The target was a DUF3892 domain-containing protein from Rhizobiaceae.

Target sequence: MAKVRYIDHDGAADEVKIFGVVFKDGEVTEVSNDVAIRLFGNRYFEAADKETASENDDVTLEAVHRGRGTYAIISGDKVVKDGLSKEDSEAFNAMSDEDKAEYVN

Starting minibinder sequence: SYYDNMTKAELRIMFDMTSNELQSLVSKKSGSIAERMEELIDKVYDVMDTDLKAAEEYLKEVLSLAKQAGEKEIIMKARILIKIAKLMQ

Modelled complex:
């Protein structure tokens, strides 16, 4: 199970139903991991589960696609840096783990 | 279909989700067809909030390229996005 929060930043609907789950604007909702994987990176949903970051302190840094042609550096479920171009993302992922850690400091 | 019963707000969520999945699939491929598909997907992102008809046309071109390359998963995602774009219009 994972926790996500629906954000109605367009002002279109204070409640939506996706995959049989009802999400209310601003509320944290528990979903299956399969659903969470599909919702991560969606501009209307954010991760609300801090357990993944805490329990996986050895999770490596990687740059991932956030949609809309932008990329972010993540550590587990936390965004460390955002607003990266595709080129910046590729350069970051090619770095050694040691260089990655120095870059985000 | 599943999408026929969704609200416009729910369709936007599904469009954003499926667009990200399509981009991820294409980004793993190499070659000139994949590069062209990435360009088209960037254009979809540029217009999806303001011109769904244009987004639909870019996606039809992605679908055509995916068929040429035999990319079944990309074909499926492109078809879903075209359906959603039509429903949101």
């Amino acid at each position: 199970m994972a926790k996500v929060r629906y954000i109605d930043h367009d002002g279109a609907a204070d409640e939506v139903k996706i995959f049989g789950v009802v999400f209310k604007d601003g509320e944290v909702t528990e979903v299956s991991n399969d659903v969470a994987i599909r919702l991560f990176g969606n501009r209307y949903f954010e991760a609300a589960d801090k357990e993944t970051a805490s329990e996986n302190d050895d999770v490596t840094l990687e740059a991932v696609h956030r949609g809309r042609g932008t990329y972010a550096i993540i550590s587990g479920d936390k965004v460390v840096k955002d607003g990266l171009s595709k080129e910046d993302s590729e350069a970051f992922n090619a770095m050694s783990d040691e260089d990655k850690a120095e870059y985000v400091n | 279909s599943y999408y026929d019963n969704m609200t416009k707000a729910e369709l936007r969520i599904m469009f954003d989700m499926t667009s990200n999945e399509l981009q991820s699939l294409v980004s793993k491929k190499s070659g000139s067809i994949a590069e062209r598909m990435e360009e088209l997907i960037d254009k979809v992102y540029d217009v999806m909030d303001t011109d769904l008809k244009a987004a639909e046309e870019y996606l039809k071109e992605v679908l055509s390229l995916a068929k040429q390359a035999g990319e079944k998963e990309i074909i499926m995602k492109a078809r879903i996005l075209i359906k959603i774009a039509k429903l949101m219009q």

All structures and changes in binding described here were computed predictions, and none was checked by measurement.

The first design combined R12E in the binder's first helix with Y45F in its second, and its predicted hold on the target was weaker. R12 had rested against target Y44, close to the like charge of target R43, whereas E12 formed a salt bridge with target R68. Y45 had touched target H65, G67 and R68, but F45 found no lasting partner. Binder D16 also lost packing and a backbone hydrogen bond around target N42 and R43. The new charge pair apparently could not repay these losses, although neither substitution could be blamed alone. The starting sequence remained the working design.

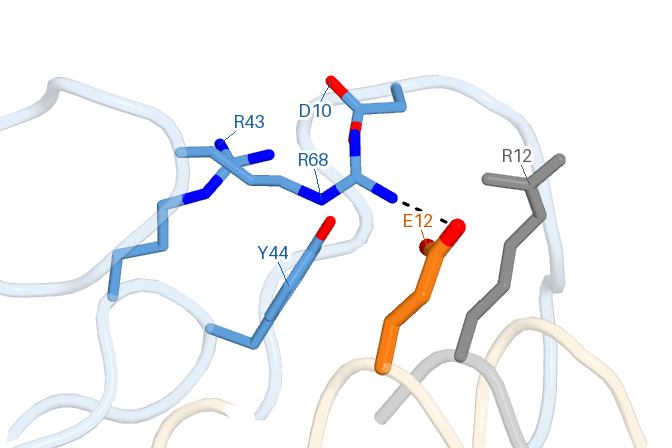
R12E, with the old side chain in gray, the new one in orange, and target residues including R43, Y44 and R68 in blue. Dashes in these pictures mark polar contacts in a single prediction; the text counts only contacts that most of the models share.

As a result of Y2W, in the binder's N-terminal loop, predicted affinity was neither gained nor lost. Tyrosine had hydrogen-bonded to the backbone of target F19, while tryptophan packed against that residue. This looked like an even trade, and Y2 was retained.

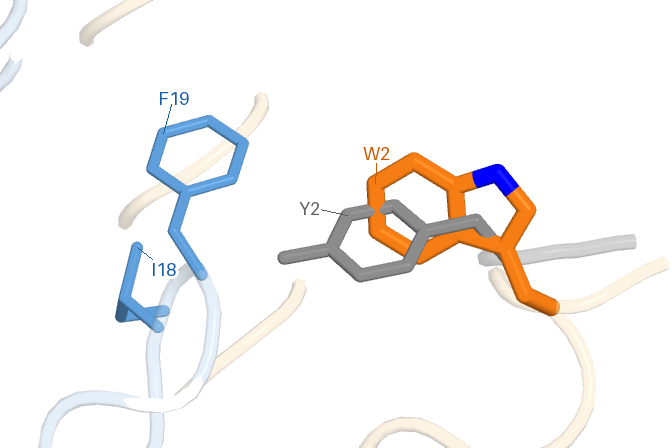
Y2W beside target I18 and F19.

The design with D16P in the first helix and Y45V in the second was expected to bind more weakly than the working design. D16 had lain against target N42 and R43, holding R43 by both a salt bridge and a backbone hydrogen bond. Proline only grazed N42, and the short V45 had no stable contact. The binder shifted on the target, and its N20, Q23 and D49 lost interactions too. Proline lacks a charge and tends to disrupt helices, but its effect could not be separated from that of valine. Both were dropped.

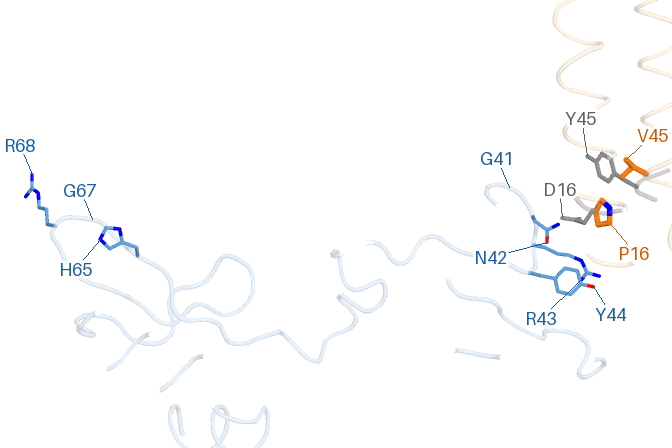
D16P and Y45V with target N42, R43, H65 and R68.

With D16E in place, modelled binding was stronger than for the working design. Glutamate preserved the interactions of aspartate with target N42 and R43, and added packing and a salt bridge with target R68. Its extra methylene probably let the same negative charge reach both arginines. D16E became part of the working design.

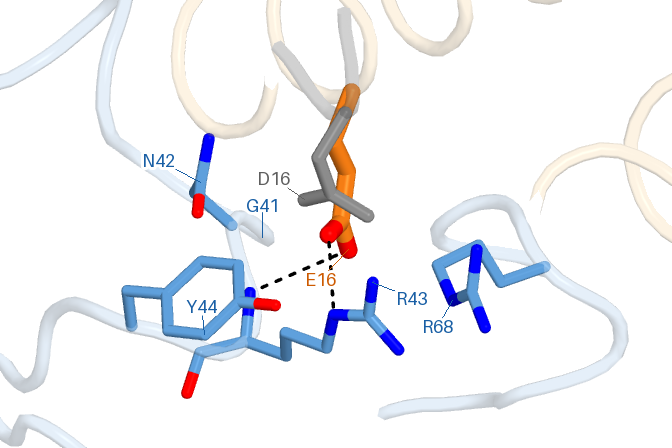
D16E among target N42, R43 and R68.

In the Q23E design, altered farther along the first helix, the binder's computed grip was essentially unchanged. Both side chains packed against target H65 and hydrogen-bonded to it. Glutamine had also bonded to the target backbone at G67, whereas glutamate did so at R68 and G69. A carboxylate is a good acceptor for backbone NH groups, but the exchange brought no evident advantage and was not adopted.

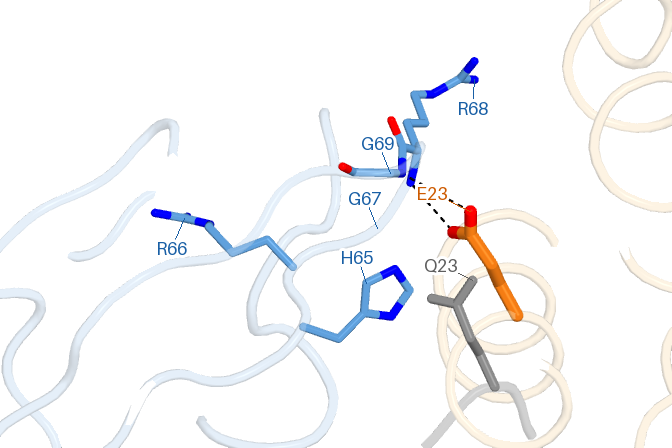
Q23E near target H65, G67, R68 and G69.

Pairing Y2E with M17L led to a loss of predicted affinity. E2 gave up the hydrogen bond to the backbone of target F19 and gained nothing stable. In the first helix, M17 had packed against target F19 and R38; leucine kept F19 but exchanged R38 for L39 and N42. Binder E16 meanwhile lost its packing with target N42. Either substitution could have been responsible, and neither was kept.

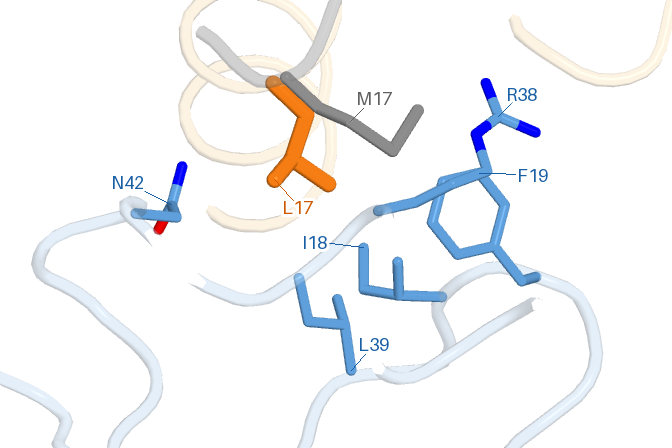
M17L with target F19, R38, L39 and N42.

The S24A design was expected to bind on par with the working design. Neither serine nor alanine made persistent contact from this first-helix position, so removing the hydroxyl presumably mattered little. S24 stayed.

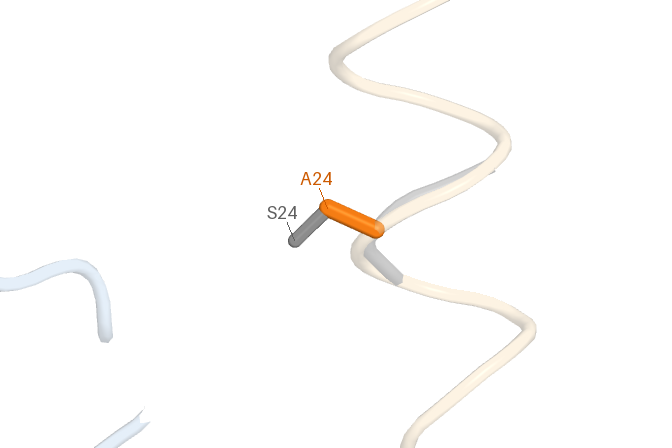
S24A, with the old binder laid onto the new pose and no target residue near enough to draw.

With T18N and Q23E together in the first helix, predicted binding was about the same as for the working design. T18 had no regular partner, and N18 only brushed target R38. E23 again bonded to the backbone of target R68 and G69, and it packed against target H65 without the earlier hydrogen bond. Binder M17 gained contact with target L39. These small rearrangements seemed to balance, and the pair was set aside.

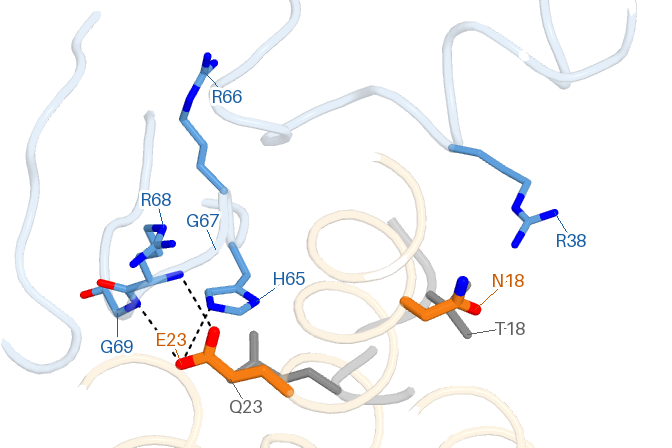
Q23E and T18N with target R38, H65, R68 and G69.

In the I13S design, the predicted hold on the target was far weaker. From the first helix, I13 had nestled among target V16, I18, Y44 and F45, while its backbone hydrogen-bonded to target N42. The serine variant could not be placed reliably on the target, so its contacts were unknown. A small polar side chain would probably leave this hydrophobic patch unfilled, and I13 was retained.

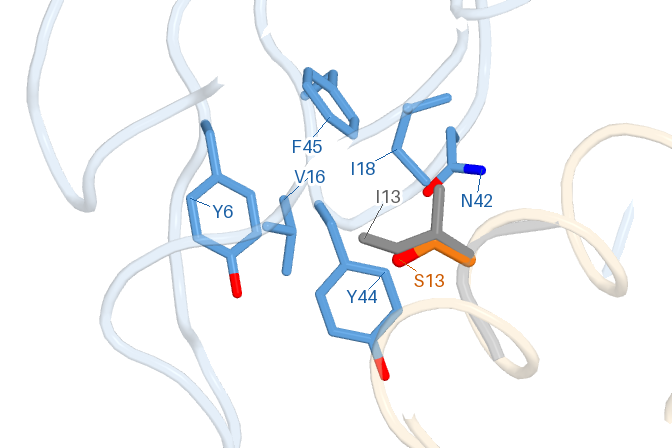
I13S laid onto the earlier design's pose, with target V16, I18, Y44 and F45.

The first-helix substitution N20I brought neither gain nor loss in computed affinity. Asparagine had hydrogen-bonded to the backbone of target G41, and isoleucine lay against that glycine instead. Nonpolar contact could apparently stand in for the hydrogen bond. The working design kept N20.

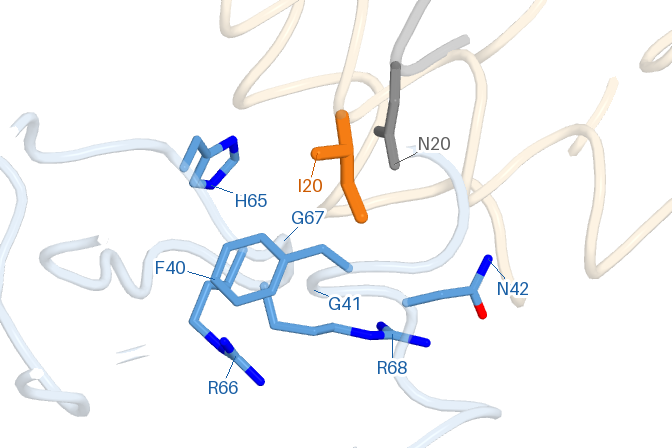
N20I near target G41, N42 and G67.

The M17W design was expected to show weaker binding than the working design. Like methionine, tryptophan packed against target F19 and R38, and it added a hydrogen bond to the R38 backbone. However, binder E21 lost its salt bridge with that arginine, and binder E16 lost packing with target R43. The bulky ring seemed to cost its neighbours more than it contributed, even though the like charges of binder K77 and target R38 moved apart. It was not carried forward.

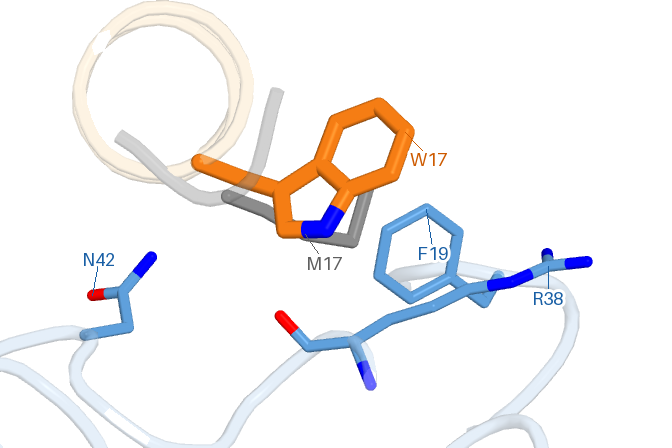
M17W beside target F19, R38 and N42.

With I13Y in place, modelled binding was much weaker than for the working design. No trustworthy bound arrangement emerged to show what replaced the packing of isoleucine against target V16, I18, Y44 and F45. Taken with I13S, this suggested a snug hydrophobic site, too tight for tyrosine and poorly filled by serine. Isoleucine again stayed.

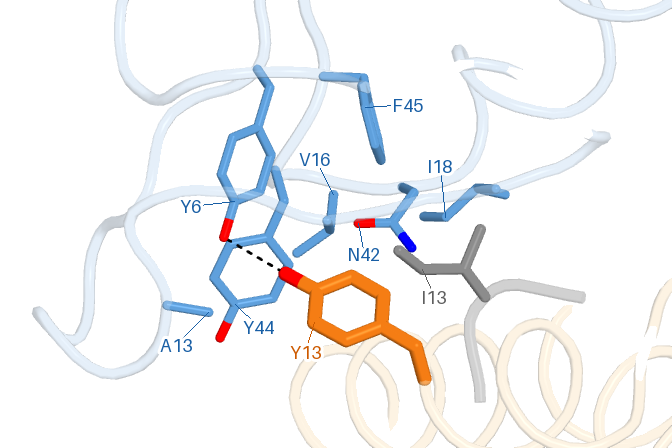
I13Y with target Y6, V16, I18, Y44 and F45.

In the N20E design, the binder's predicted grip weakened. The hydrogen bond to the backbone of target G41 disappeared, and glutamate only skimmed target G41 and N42. Binder I13 lost packing with target F45, as did binder E16 with target N42 and R43, although E16 and M17 found other contacts. Since isoleucine had been tolerated, the likelier problem was a poorly accommodated charge beside the target backbone. The substitution was dropped.

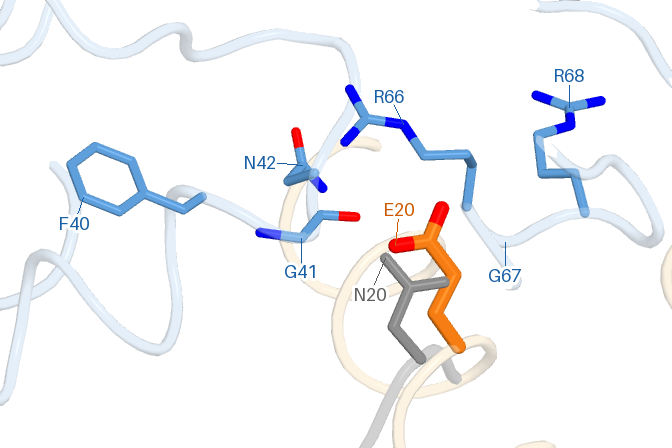
N20E near target F40, G41 and N42.

As a result of E21R in the first helix and Y45W in the second, predicted affinity fell. Reversing the charge at binder position 21 removed the salt bridge to target R38 without a replacement. W45 kept the contact of tyrosine with target G67 but not with R68. Binder I13 and E16 also lost some packing, while M17 gained target L39. The broken charge pair was a plausible cause but was not tested alone, and both substitutions were discarded.

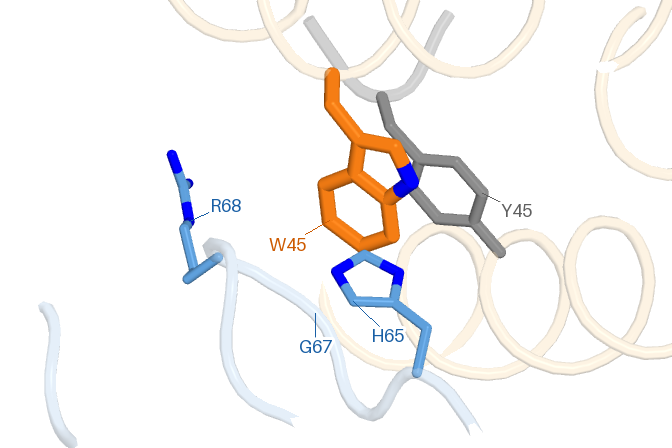
Y45W beside target H65, G67 and R68.

The design combining M17T and Q23E was expected to bind more strongly than the working design. Threonine gave up the contact of methionine with target F19, stayed against target R38, and hydrogen-bonded to the R38 backbone and to target N42. E23 packed against target H65 and traded the hydrogen bonds of glutamine for bonds to the backbone of target R68 and G69. Because Q23E alone had been neutral, the gain probably depended on the small, polar threonine, either by itself or together with E23. Both entered the working design.

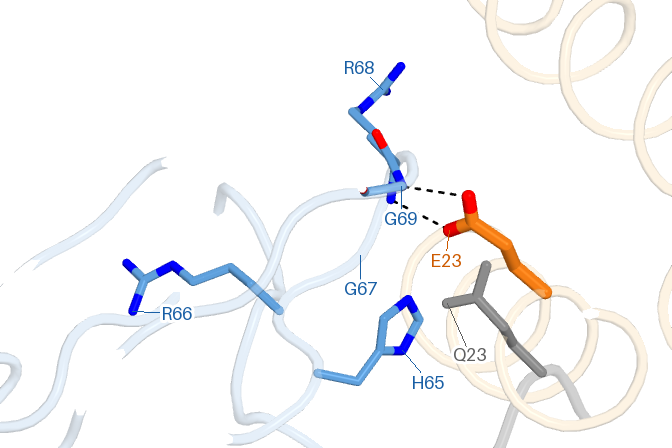
Q23E with target H65, G67, R68 and G69.

With S24A added to this background, computed binding stayed about the same. S24 now rested against target H65, which alanine scarcely reached. That contact seemed to contribute little, and serine was retained.

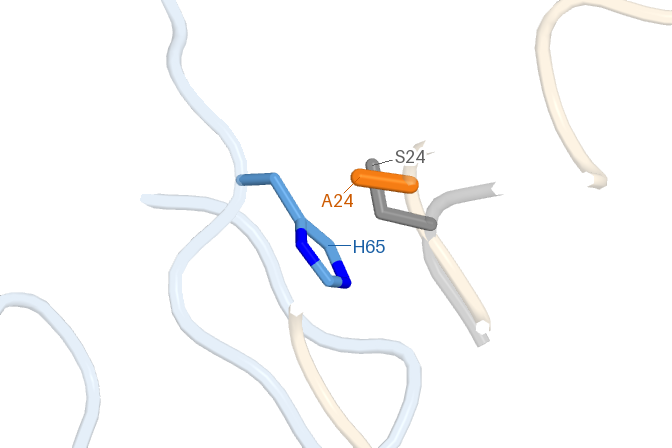
S24A beside target H65.

The best design overall carried D16E, M17T and Q23E. It was predicted to bind far better than the starting minibinder, and its interface was modelled with confidence.

Final sequence: SYYDNMTKAELRIMFETTSNELESLVSKKSGSIAERMEELIDKVYDVMDTDLKAAEEYLKEVLSLAKQAGEKEIIMKARILIKIAKLMQ

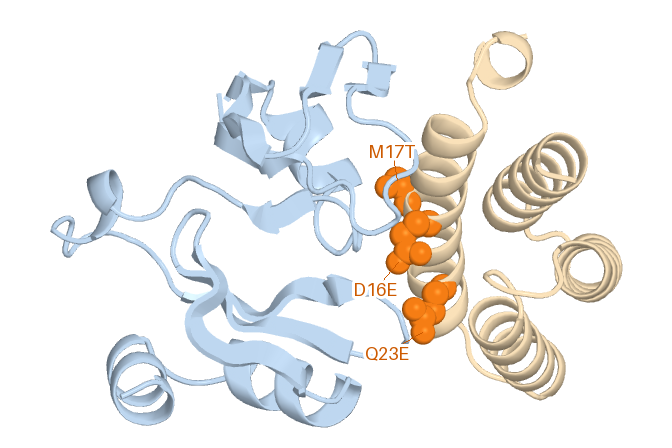
The whole final complex, with the target in pale blue, the binder in pale orange, and the D16E, M17T and Q23E side chains as orange spheres.

For this target, the predictions favored an interface carried by the binder's first helix. Its hydrophobic centre was I13, fitted against target Y6, V16, I18, Y44 and F45. Binder E10 and M14 packed alongside, though neither was varied. Around this centre, the favored acidic residues had definite partners: binder E16 reached target R43 and R68, and binder E21 paired with target R38. A small hydrogen-bonding threonine at binder position 17 was favored in combination with glutamate at 23, while positions 2, 20 and 24 tolerated tryptophan, isoleucine and alanine, respectively.

The predictions argued most strongly against a small polar or large aromatic residue at binder position 13, and also against tryptophan at 17 and glutamate at 20. Proline at 16, charge reversal at 12 or 21, Y2E with M17L, and replacement of Y45 were disfavored only in pairs, so their individual costs remained uncertain. The cautious choice was to keep binder Y45 against target R68 and to add contacts only where they left I13 and E16 well seated.